Shaping a nanobody against an SRPBCC family protein

A tryptophan stands out on one strand of the target, an SRPBCC family protein from Streptomyces alkaliphilus, in a site bordered by loops rich in acidic residues. The binder is a 118-residue nanobody. Every structure and every effect on binding described here comes from computation, with no experiment behind it.

Target sequence: MLKVGSLDSPSAALTLSRPVRPFDDELMLDFLVTARGEWGRVETAVSVWVTDGLGDFLASLSEDFRGWKGSRVWKSPDHSLRVSAEHRSRGRVHLTWTLSGTDIERPWDFSCTTVHPAGEDMRHLAADVRDFLRVATE

Starting nanobody: QVQLVESGGGLVQPGGSLRLSCAASGFTFSNYIMNWYRQVPGQGLEWVTSIFYTGDSGYADSVKGRFTVSRDNPKSTVSLQMNSLKPEDTGVYYCMAYTKFRGGKYHWGQGTQVTVSS

The two are predicted to dock like this:
């Protein structure tokens, strides 16, 4: 289980959990993303390639600790998880996590934001995500 | 009620091309990851390629650059374009549908034979 921290008091606590390989000889990984708050919880299953770059995406943000303009975005191949990153004042990275259902007949989405110091803390988050995904492949 | 029907297999010379098709019915096609597997003589079942409803796809190293998977969600079909075929590609090719909804479900087709021989 990986808990995503935040500098602020976010409206929802975000966790990644239950990584599994659905097939022995596929390069695909499934895991759960859960957002939990006083209002309840929202959860979706995410399918990614093991070579998918969520960890690398987060690491790239840590390399640009001085900032960037606009948003940088990563999406899972099934589009059930989207991460949008903005660099804001005082060297803070705002990550907006959008969880979506993939049932075409019952669409839904939910977003929450976590706030992270640029640089070292973002590097630690990237490492934690890489470790979470790497343990699943073993 | 669920059906996956493969077609397009046959005999082809090395270096040739084939296009496989899989027609799906009895389930909500757009909710499924579509897959191609093959049974090579004397070996186990081998994953070839997968494609998400979004069009995002992945390939086994042995076919990368030679095979292209595609899907037509309105028509509930998935296709496999196989180019530069080698004798090692000989086998029975199976279409498989997977969804992680409701605890995970798998549906398999009956297979279509591909033979690459001079």
């Amino acid at each position: 289980m990986l808990k995503v921290g935040s500098l602020d008091s976010p409206s929802a606590a975000l966790t990644l959990s239950r990584p599994v390989r659905p097939f022995d000889d596929e390069l695909m990984l499934d895991f759960l993303v859960t957002a939990r708050g006083e209002w309840g919880r929202v959860e979706t299953a995410v399918s990614v390639w093991v070579t998918d770059g969520l960890g690398d995406f987060l690491a790239s943000l840590s390399e640009d600790f001085r900032g960037w303009k606009g948003s940088r975005v990563w999406k899972s191949p099934d589009h059930s998880l989207r991460v949008s990153a903005e660099h804001r004042s005082r060297g803070r990275v705002h990550l907006t996590w959008t969880l979506s259902g993939t049932d075409i007949e019952r669409p839904w989405d939910f977003s929450c934001t976590t706030v992270h110091p640029a640089g070292e803390d973002m590097r630690h988050l990237a490492a934690d995500v890489r470790d979470f995904l790497r343990v699943a492949t073993e | 009620q669920v059906q996956l029907v493969e077609s397009g297999g046959g005999l082809v010379q090395p270096g040739g091309s084939l296009r496989l098709s899989c027609a799906a019915s009895g389930f909500t096609f757009s909710n499924y990851i579509m897959n191609w597997y093959r049974q090579v003589p004397g070996q186990g079942l081998e994953w070839v390629t997968s494609i998400f409803y979004t069009g995002d796809s992945g390939y086994a190293d042995s076919v990368k650059g030679r095979f292209t998977v595609s899907r037509d969600n309105p028509k509930s079909t998935v296709s496999l374009q196989m180019n530069s075929l080698k004798p090692e590609d000989t086998g029975v090719y199976y279409c498989m549908a997977y969804t992680k909804f409701r605890g995970g479900k798998y549906h398999w087709g009956q297979g279509t034979q591909v033979t690459v021989s001079s």

Numbering is sequential along each chain, not by an antibody scheme. Mutations are always in the binder, and the residues they contact belong to the target. Each trial is compared with the reference, the best design so far, which is initially the starting nanobody.

What do Ser30→Leu in CDR1 and Gly58→Arg in CDR2 do? Ser30 rests against the target's Ile104, and Gly58 only grazes Trp49. Computed binding goes up, and the pair enters the reference. Leu30 keeps the Ile104 contact, while Arg58 lies along Trp49 and forms a salt bridge with the target's Asp52. A greasier partner for isoleucine and a new charge pair are both plausible contributors.

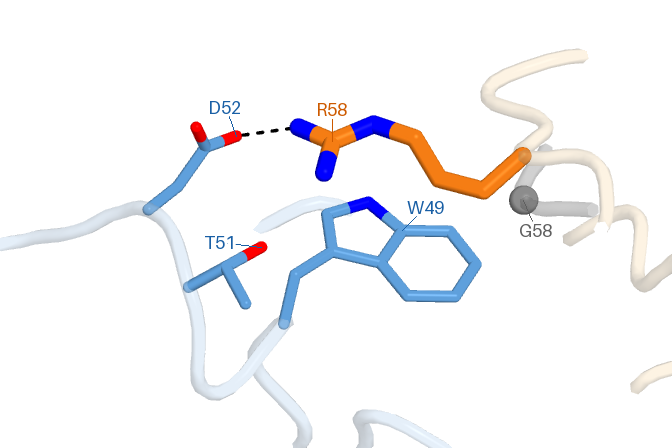
Gly58→Arg beside the target's Trp49, Thr51 and Asp52, with the old side chain gray, the new one orange and target residues blue. Dashes in these pictures mark polar contacts in a single prediction; some don't hold up in repeat predictions, and the text doesn't count them.

How do Tyr53→His and Ser57→Asn fare in CDR2? Tyr53 skims the target's Asp78 and His79, and Ser57 brushes Trp49. Predicted affinity increases greatly, so both are carried forward. His53 settles against Asp78, Asn57 stays marginal, and the binder's Thr28 gains a hydrogen bond to Glu105. The smaller ring may seat the loops better, though neither mutation can take sole credit.

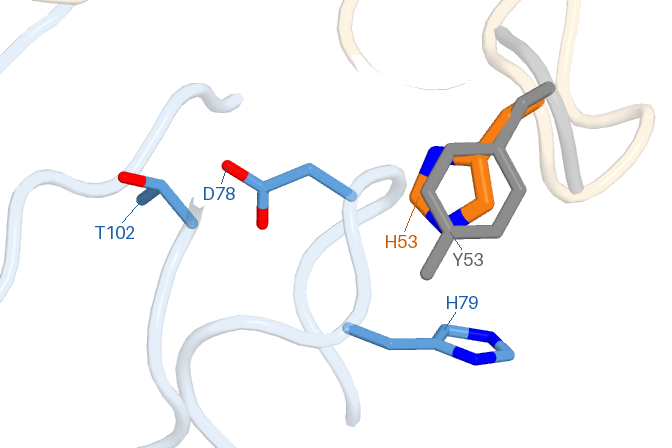
Tyr53→His with the target's Asp78, His79 and Thr102.

What follows from Phe52→Asn with Asp56→Met? The binder's Phe52 is nestled among the target's Met28, Ser47, Trp49, Pro77 and Asp78, while Asp56 hydrogen-bonds to Trp49 and touches Pro77. Computed binding goes down sharply, and the reference stands. No reliable pose emerges, so the new contacts are unknown. Removing a hydrophobic side chain and a hydrogen bond together may undermine the grip around Trp49.

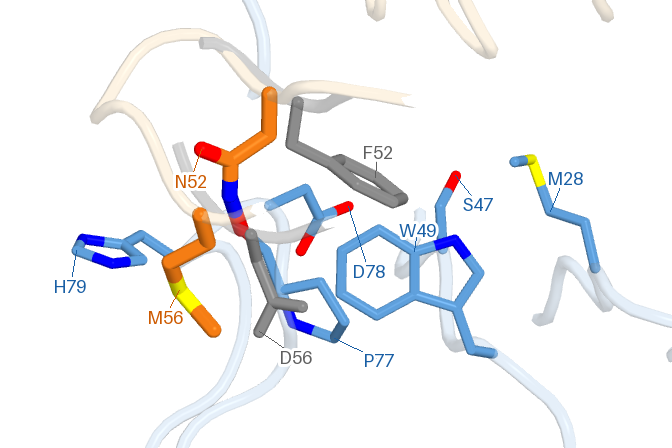
Phe52→Asn and Asp56→Met with the target's Met28, Ser47, Trp49, Pro77, Asp78 and His79.

What about Asp56→Glu and, in CDR3, Lys100→Arg, which both preserve charge? Asp56 bonds to the target's Trp49, and Lys100 runs past Asp30, Ala45 and Val46 to a salt bridge with Asp78. Predicted affinity decreases, and neither is kept. Arg100 retains the bridge and adds a hydrogen bond to Ser47 but leaves Val46. Glu56 touches only Pro77, suggesting that its extra carbon puts the carboxylate out of register with the tryptophan.

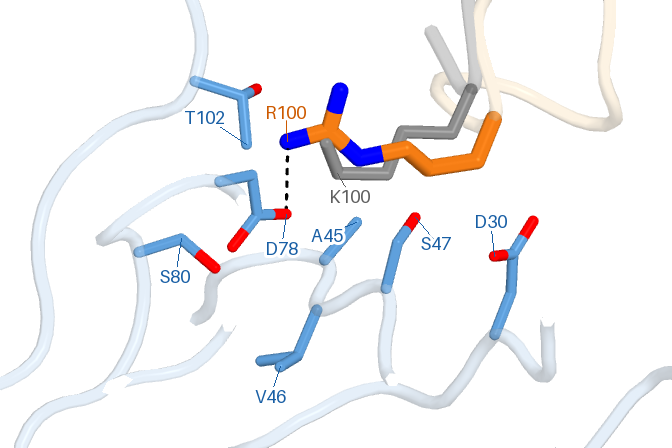
Lys100→Arg among the target's Asp30, Ala45, Val46, Ser47 and Asp78.

Where do Asn57→Thr and Tyr98→Met lead? Asn57 is at the fringe of Trp49, and Tyr98, in CDR3, covers the target's Pro22 and Phe23 while hydrogen-bonding to its Asp30. Computed binding goes down a long way, and both are dropped. Thr57 remains peripheral. Met98 keeps the hydrophobic contacts and reaches Met28 but cannot bond to Asp30, which may explain part of the loss.

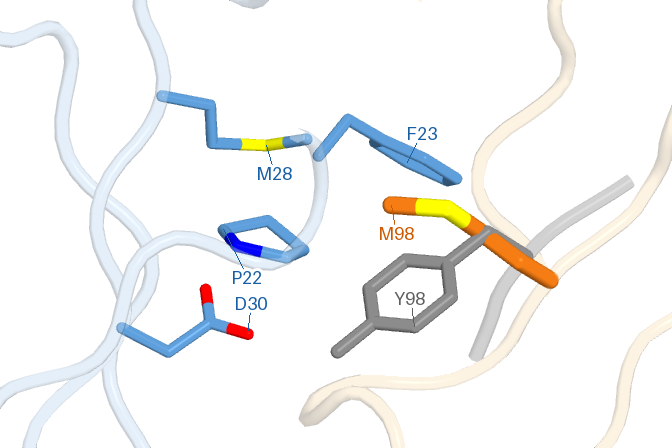
Tyr98→Met with the target's Pro22, Phe23, Met28 and Asp30.

How does CDR3 respond to Phe101→Val and Gly104→Pro? Phe101 leans on the target's Thr102 and Asp103, and Gly104 has no lasting partner. Predicted affinity increases, making this the new reference. Val101 keeps the same neighbors, and Pro104 still makes no stable contact. The binder's Lys100 gains a hydrogen bond to Ser47, and its Arg102 pairs with Asp103, albeit near the target's positive Arg106. A smaller side chain and a stiffer backbone may together position the loop better.

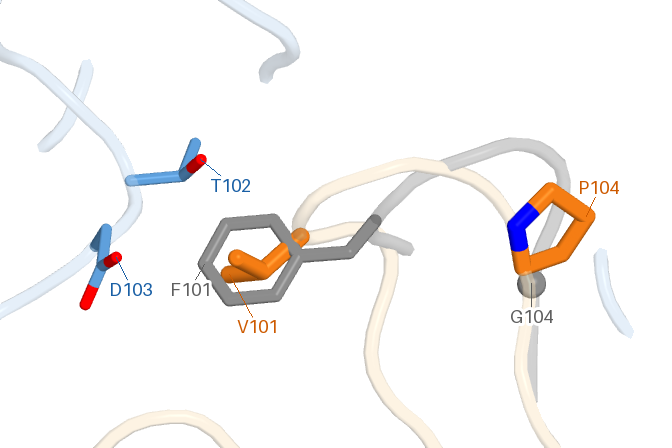
Phe101→Val and Gly104→Pro with the target's Thr102 and Asp103.

What happens with Asp56→Thr and Asn57→Thr? Asp56 bonds to the target's Trp49 and meets Pro77, while Asn57 hardly reaches Trp49. The result is a large decrease in predicted affinity, so the reference is unchanged. Thr56 touches both partners without the hydrogen bond, Thr57 stays marginal, and the binder's Arg58 loses its salt bridge to Asp52. Mere contact seems a poor substitute for those polar links.

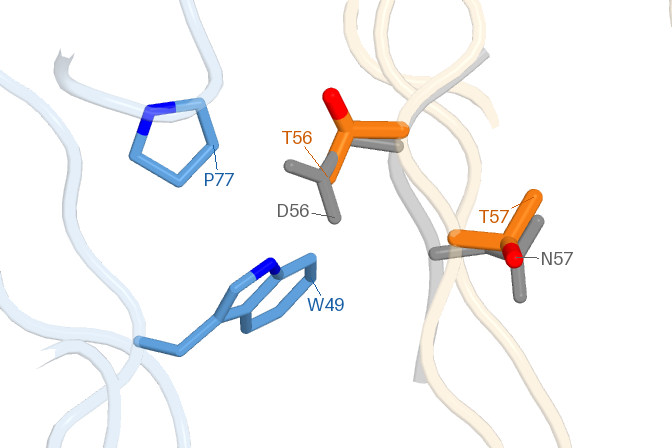
Asp56→Thr and Asn57→Thr beside the target's Trp49 and Pro77.

How do Thr28→Asp and Asn31→Ser play out in CDR1? Thr28 hydrogen-bonds to the target's Glu105, and Asn31 to Asp103 and the backbone of Ile104. Computed binding goes down, and the pair is set aside. Asp28 brings negative charge near Asp103 and Glu105, while the shorter Ser31 only skims Thr102 and Ile104. Repulsion and lost hydrogen bonds probably both count.

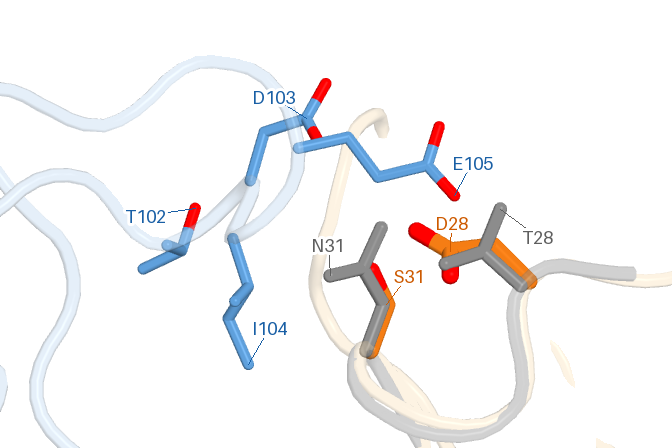
Thr28→Asp and Asn31→Ser with the target's Thr102, Asp103, Ile104 and Glu105.

What comes of Asn57→Pro with Arg58→Lys? Asn57 grazes the target's Trp49, and Arg58 contacts that ring and pairs with Asp52. Predicted affinity decreases steeply, and the reference holds. Contacts do not explain this: Pro57 still grazes Trp49, and Lys58 keeps both interactions and adds a hydrogen bond to Thr51. Since the threonine variants at 57 also fared badly, that position may matter for the shape of CDR2.

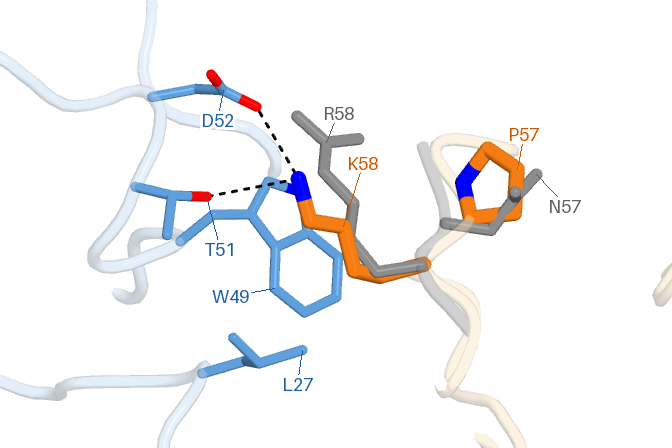
Arg58→Lys and Asn57→Pro near the target's Leu27, Trp49, Thr51 and Asp52.

What is the effect of Asn31→Met and Tyr98→Phe? Asn31 bonds to the target's Asp103 and Ile104, and Tyr98 to its Asp30, with the ring over Pro22 and Phe23. Computed binding goes down, so neither is adopted. Met31 spreads across Asp103, Ile104 and Glu105, and Phe98 keeps the ring contacts, but both give up their hydrogen bonds. These acidic partners appear to prefer donors to nonpolar surface.

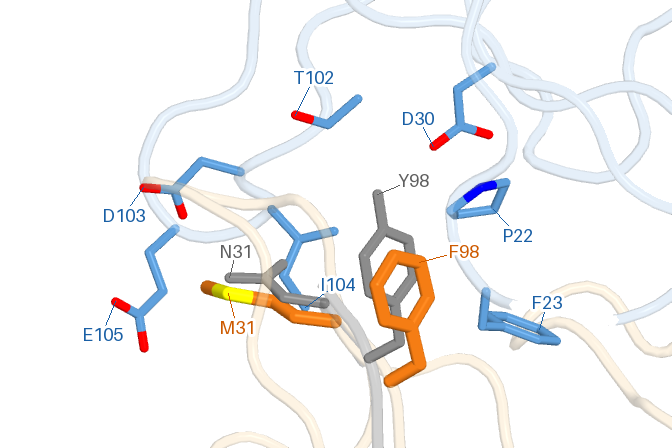
Asn31→Met and Tyr98→Phe with the target's Pro22, Phe23, Asp30, Asp103, Ile104 and Glu105.

And Asp56→Phe together with Val101→Asn? Asp56 engages the target's Trp49 and Pro77, and Val101 sits against Thr102 and Asp103. Predicted affinity decreases by a wide margin, and both are discarded. Asn101 gains a hydrogen bond to Thr102, but Phe56 leaves Trp49 and touches only Pro77. Losing the bond to the tryptophan is again a likely cost.

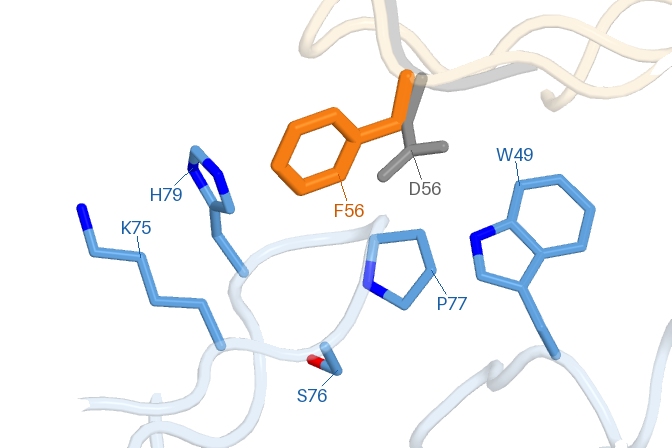
Asp56→Phe with the target's Trp49, Lys75, Ser76, Pro77 and His79.

What do Thr54→Pro and Tyr59→Leu bring to CDR2? Thr54 hydrogen-bonds to the backbone of the target's Pro77 and touches Asp78 and His79, while Tyr59 brushes Leu27. Computed binding goes down heavily, leaving the reference in place. Pro54 retains only His79, and Leu59 has no consistent partner. The binder's His53 also slips off Asp78, and Arg58 loses its salt bridge. Proline cannot donate a hydrogen bond and may distort the loop.

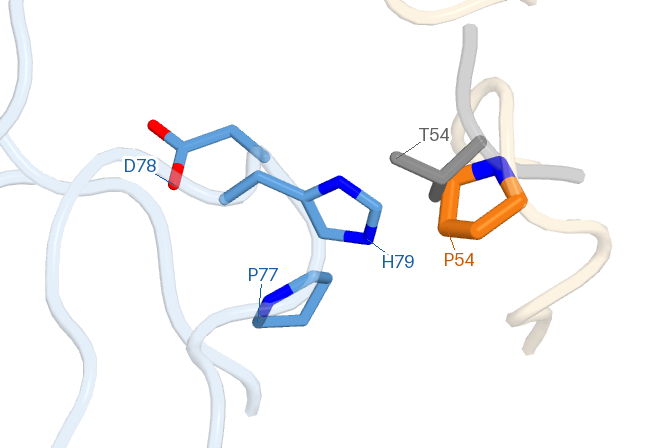
Thr54→Pro beside the target's Pro77, Asp78 and His79.

How does the design take Asn31→Ser with Thr54→Leu? Asn31 bonds to the target's Asp103 and Ile104, and Thr54 to the Pro77 backbone. There is a large decrease in predicted affinity, and the pair is not kept. Ser31 makes no sustained contact, and Leu54, like proline, reaches only His79. The shared pattern suggests that position 54 needs a small hydrogen-bond donor.

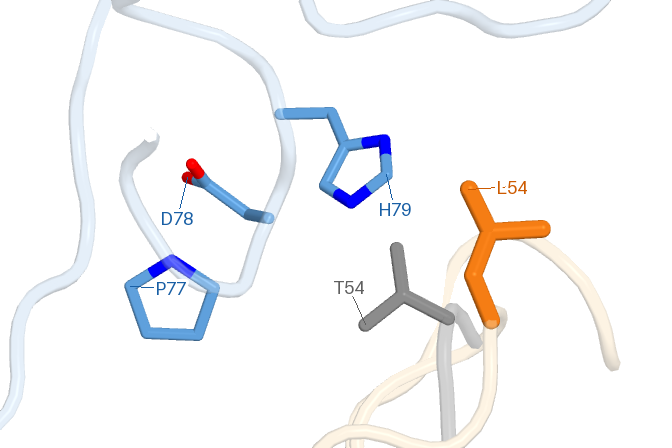
Thr54→Leu beside the target's Pro77, Asp78 and His79.

What results from Thr28→Val and Arg58→Thr? Thr28 bonds to the target's Glu105, and Arg58 spans Trp49 and Asp52. Computed binding goes down, and the reference stays. Val28 touches Glu105 without a hydrogen bond, and Thr58 meets Leu27 and Trp49 without a salt bridge. Each abandons a polar link to a carboxylate, the probable source of the loss.

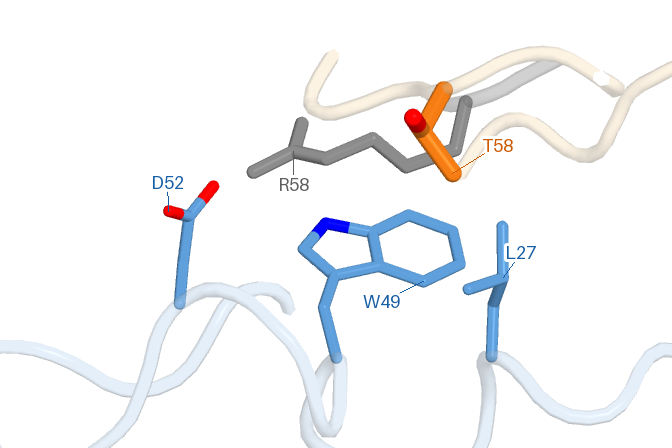
Arg58→Thr with the target's Leu27, Trp49 and Asp52.

What do Phe52→Val and Tyr59→Phe change? Phe52 contacts the target's Met28, Ser47, Trp49, Pro77 and Asp78, and Tyr59 just reaches Leu27. Predicted affinity is about the same, so the reference is retained. Val52 lets go of Met28 and Ser47 but holds the rest, Phe59 stays marginal, and the binder's Ser50 picks up Phe23. A ring at 52 seems dispensable, at least in this pairing.

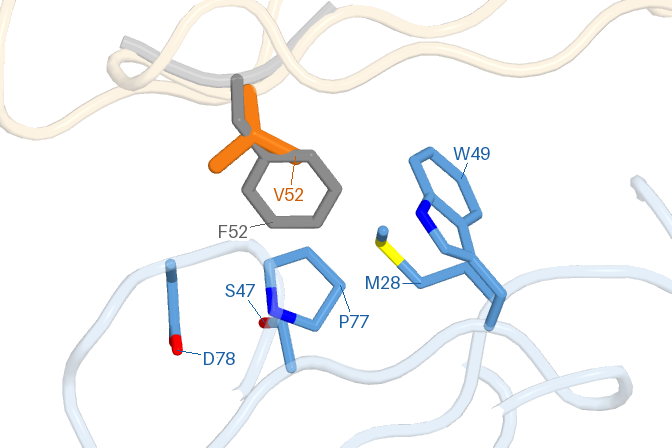
Phe52→Val with the target's Met28, Ser47, Trp49, Pro77 and Asp78.

How do Phe52→His and Lys100→Arg work together? Phe52 lies between the target's Met28, Trp49 and the Pro77 loop, while Lys100 touches Ala45 and Val46, bonds to Ser47 and pairs with Asp78. Predicted affinity decreases, and neither is carried forward. His52 keeps only Trp49 and Pro77. Arg100 holds the salt bridge and bonds to the Ala45 backbone, but loses Ser47 and Val46. Polarity at 52, bulk at 100 or both may be responsible.

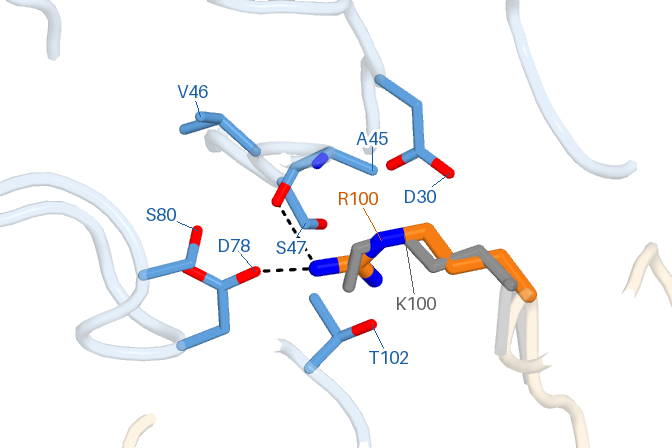
Lys100→Arg among the target's Asp30, Ala45, Val46, Ser47 and Asp78.

The best design overall carries Ser30→Leu, Tyr53→His, Ser57→Asn, Gly58→Arg, Phe101→Val and Gly104→Pro. Its predicted affinity is far above that of the start, and its interface is modelled with confidence.

Final nanobody: QVQLVESGGGLVQPGGSLRLSCAASGFTFLNYIMNWYRQVPGQGLEWVTSIFHTGDNRYADSVKGRFTVSRDNPKSTVSLQMNSLKPEDTGVYYCMAYTKVRGPKYHWGQGTQVTVSS

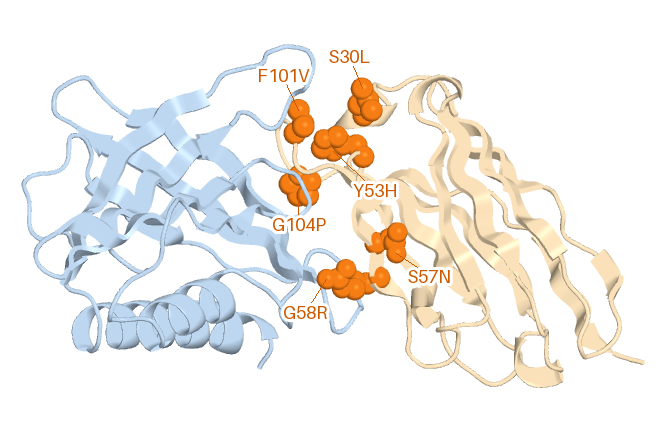
The whole final complex, with the target pale blue, the binder pale orange and side chains that differ from the start as orange spheres.

What, then, does this target want from a binder? Because the mutations came in pairs, each preference is an inference. Around the target's Trp49 and Pro77, the predictions favor a CDR2 with a hydrophobic residue at 52, histidine at 53, threonine at 54 to bond to the backbone, aspartate at 56 to accept the tryptophan's hydrogen bond, asparagine at 57 and arginine at 58 to reach the target's Asp52.

Along the target's acidic loop from Asp103 to Glu105, they favor the binder's donors Thr28 and Asn31, with Leu30 against Ile104. In CDR3 they favor Tyr98 for both ring and hydroxyl, the slender Lys100 for the target's Ser47 and Asp78, and Val101 together with Pro104. They disfavor negative charge at binder position 28, polar replacements at 52, proline at 54 or 57, any of the substitutes tried at 56, and trading hydrogen bonds for nonpolar contact.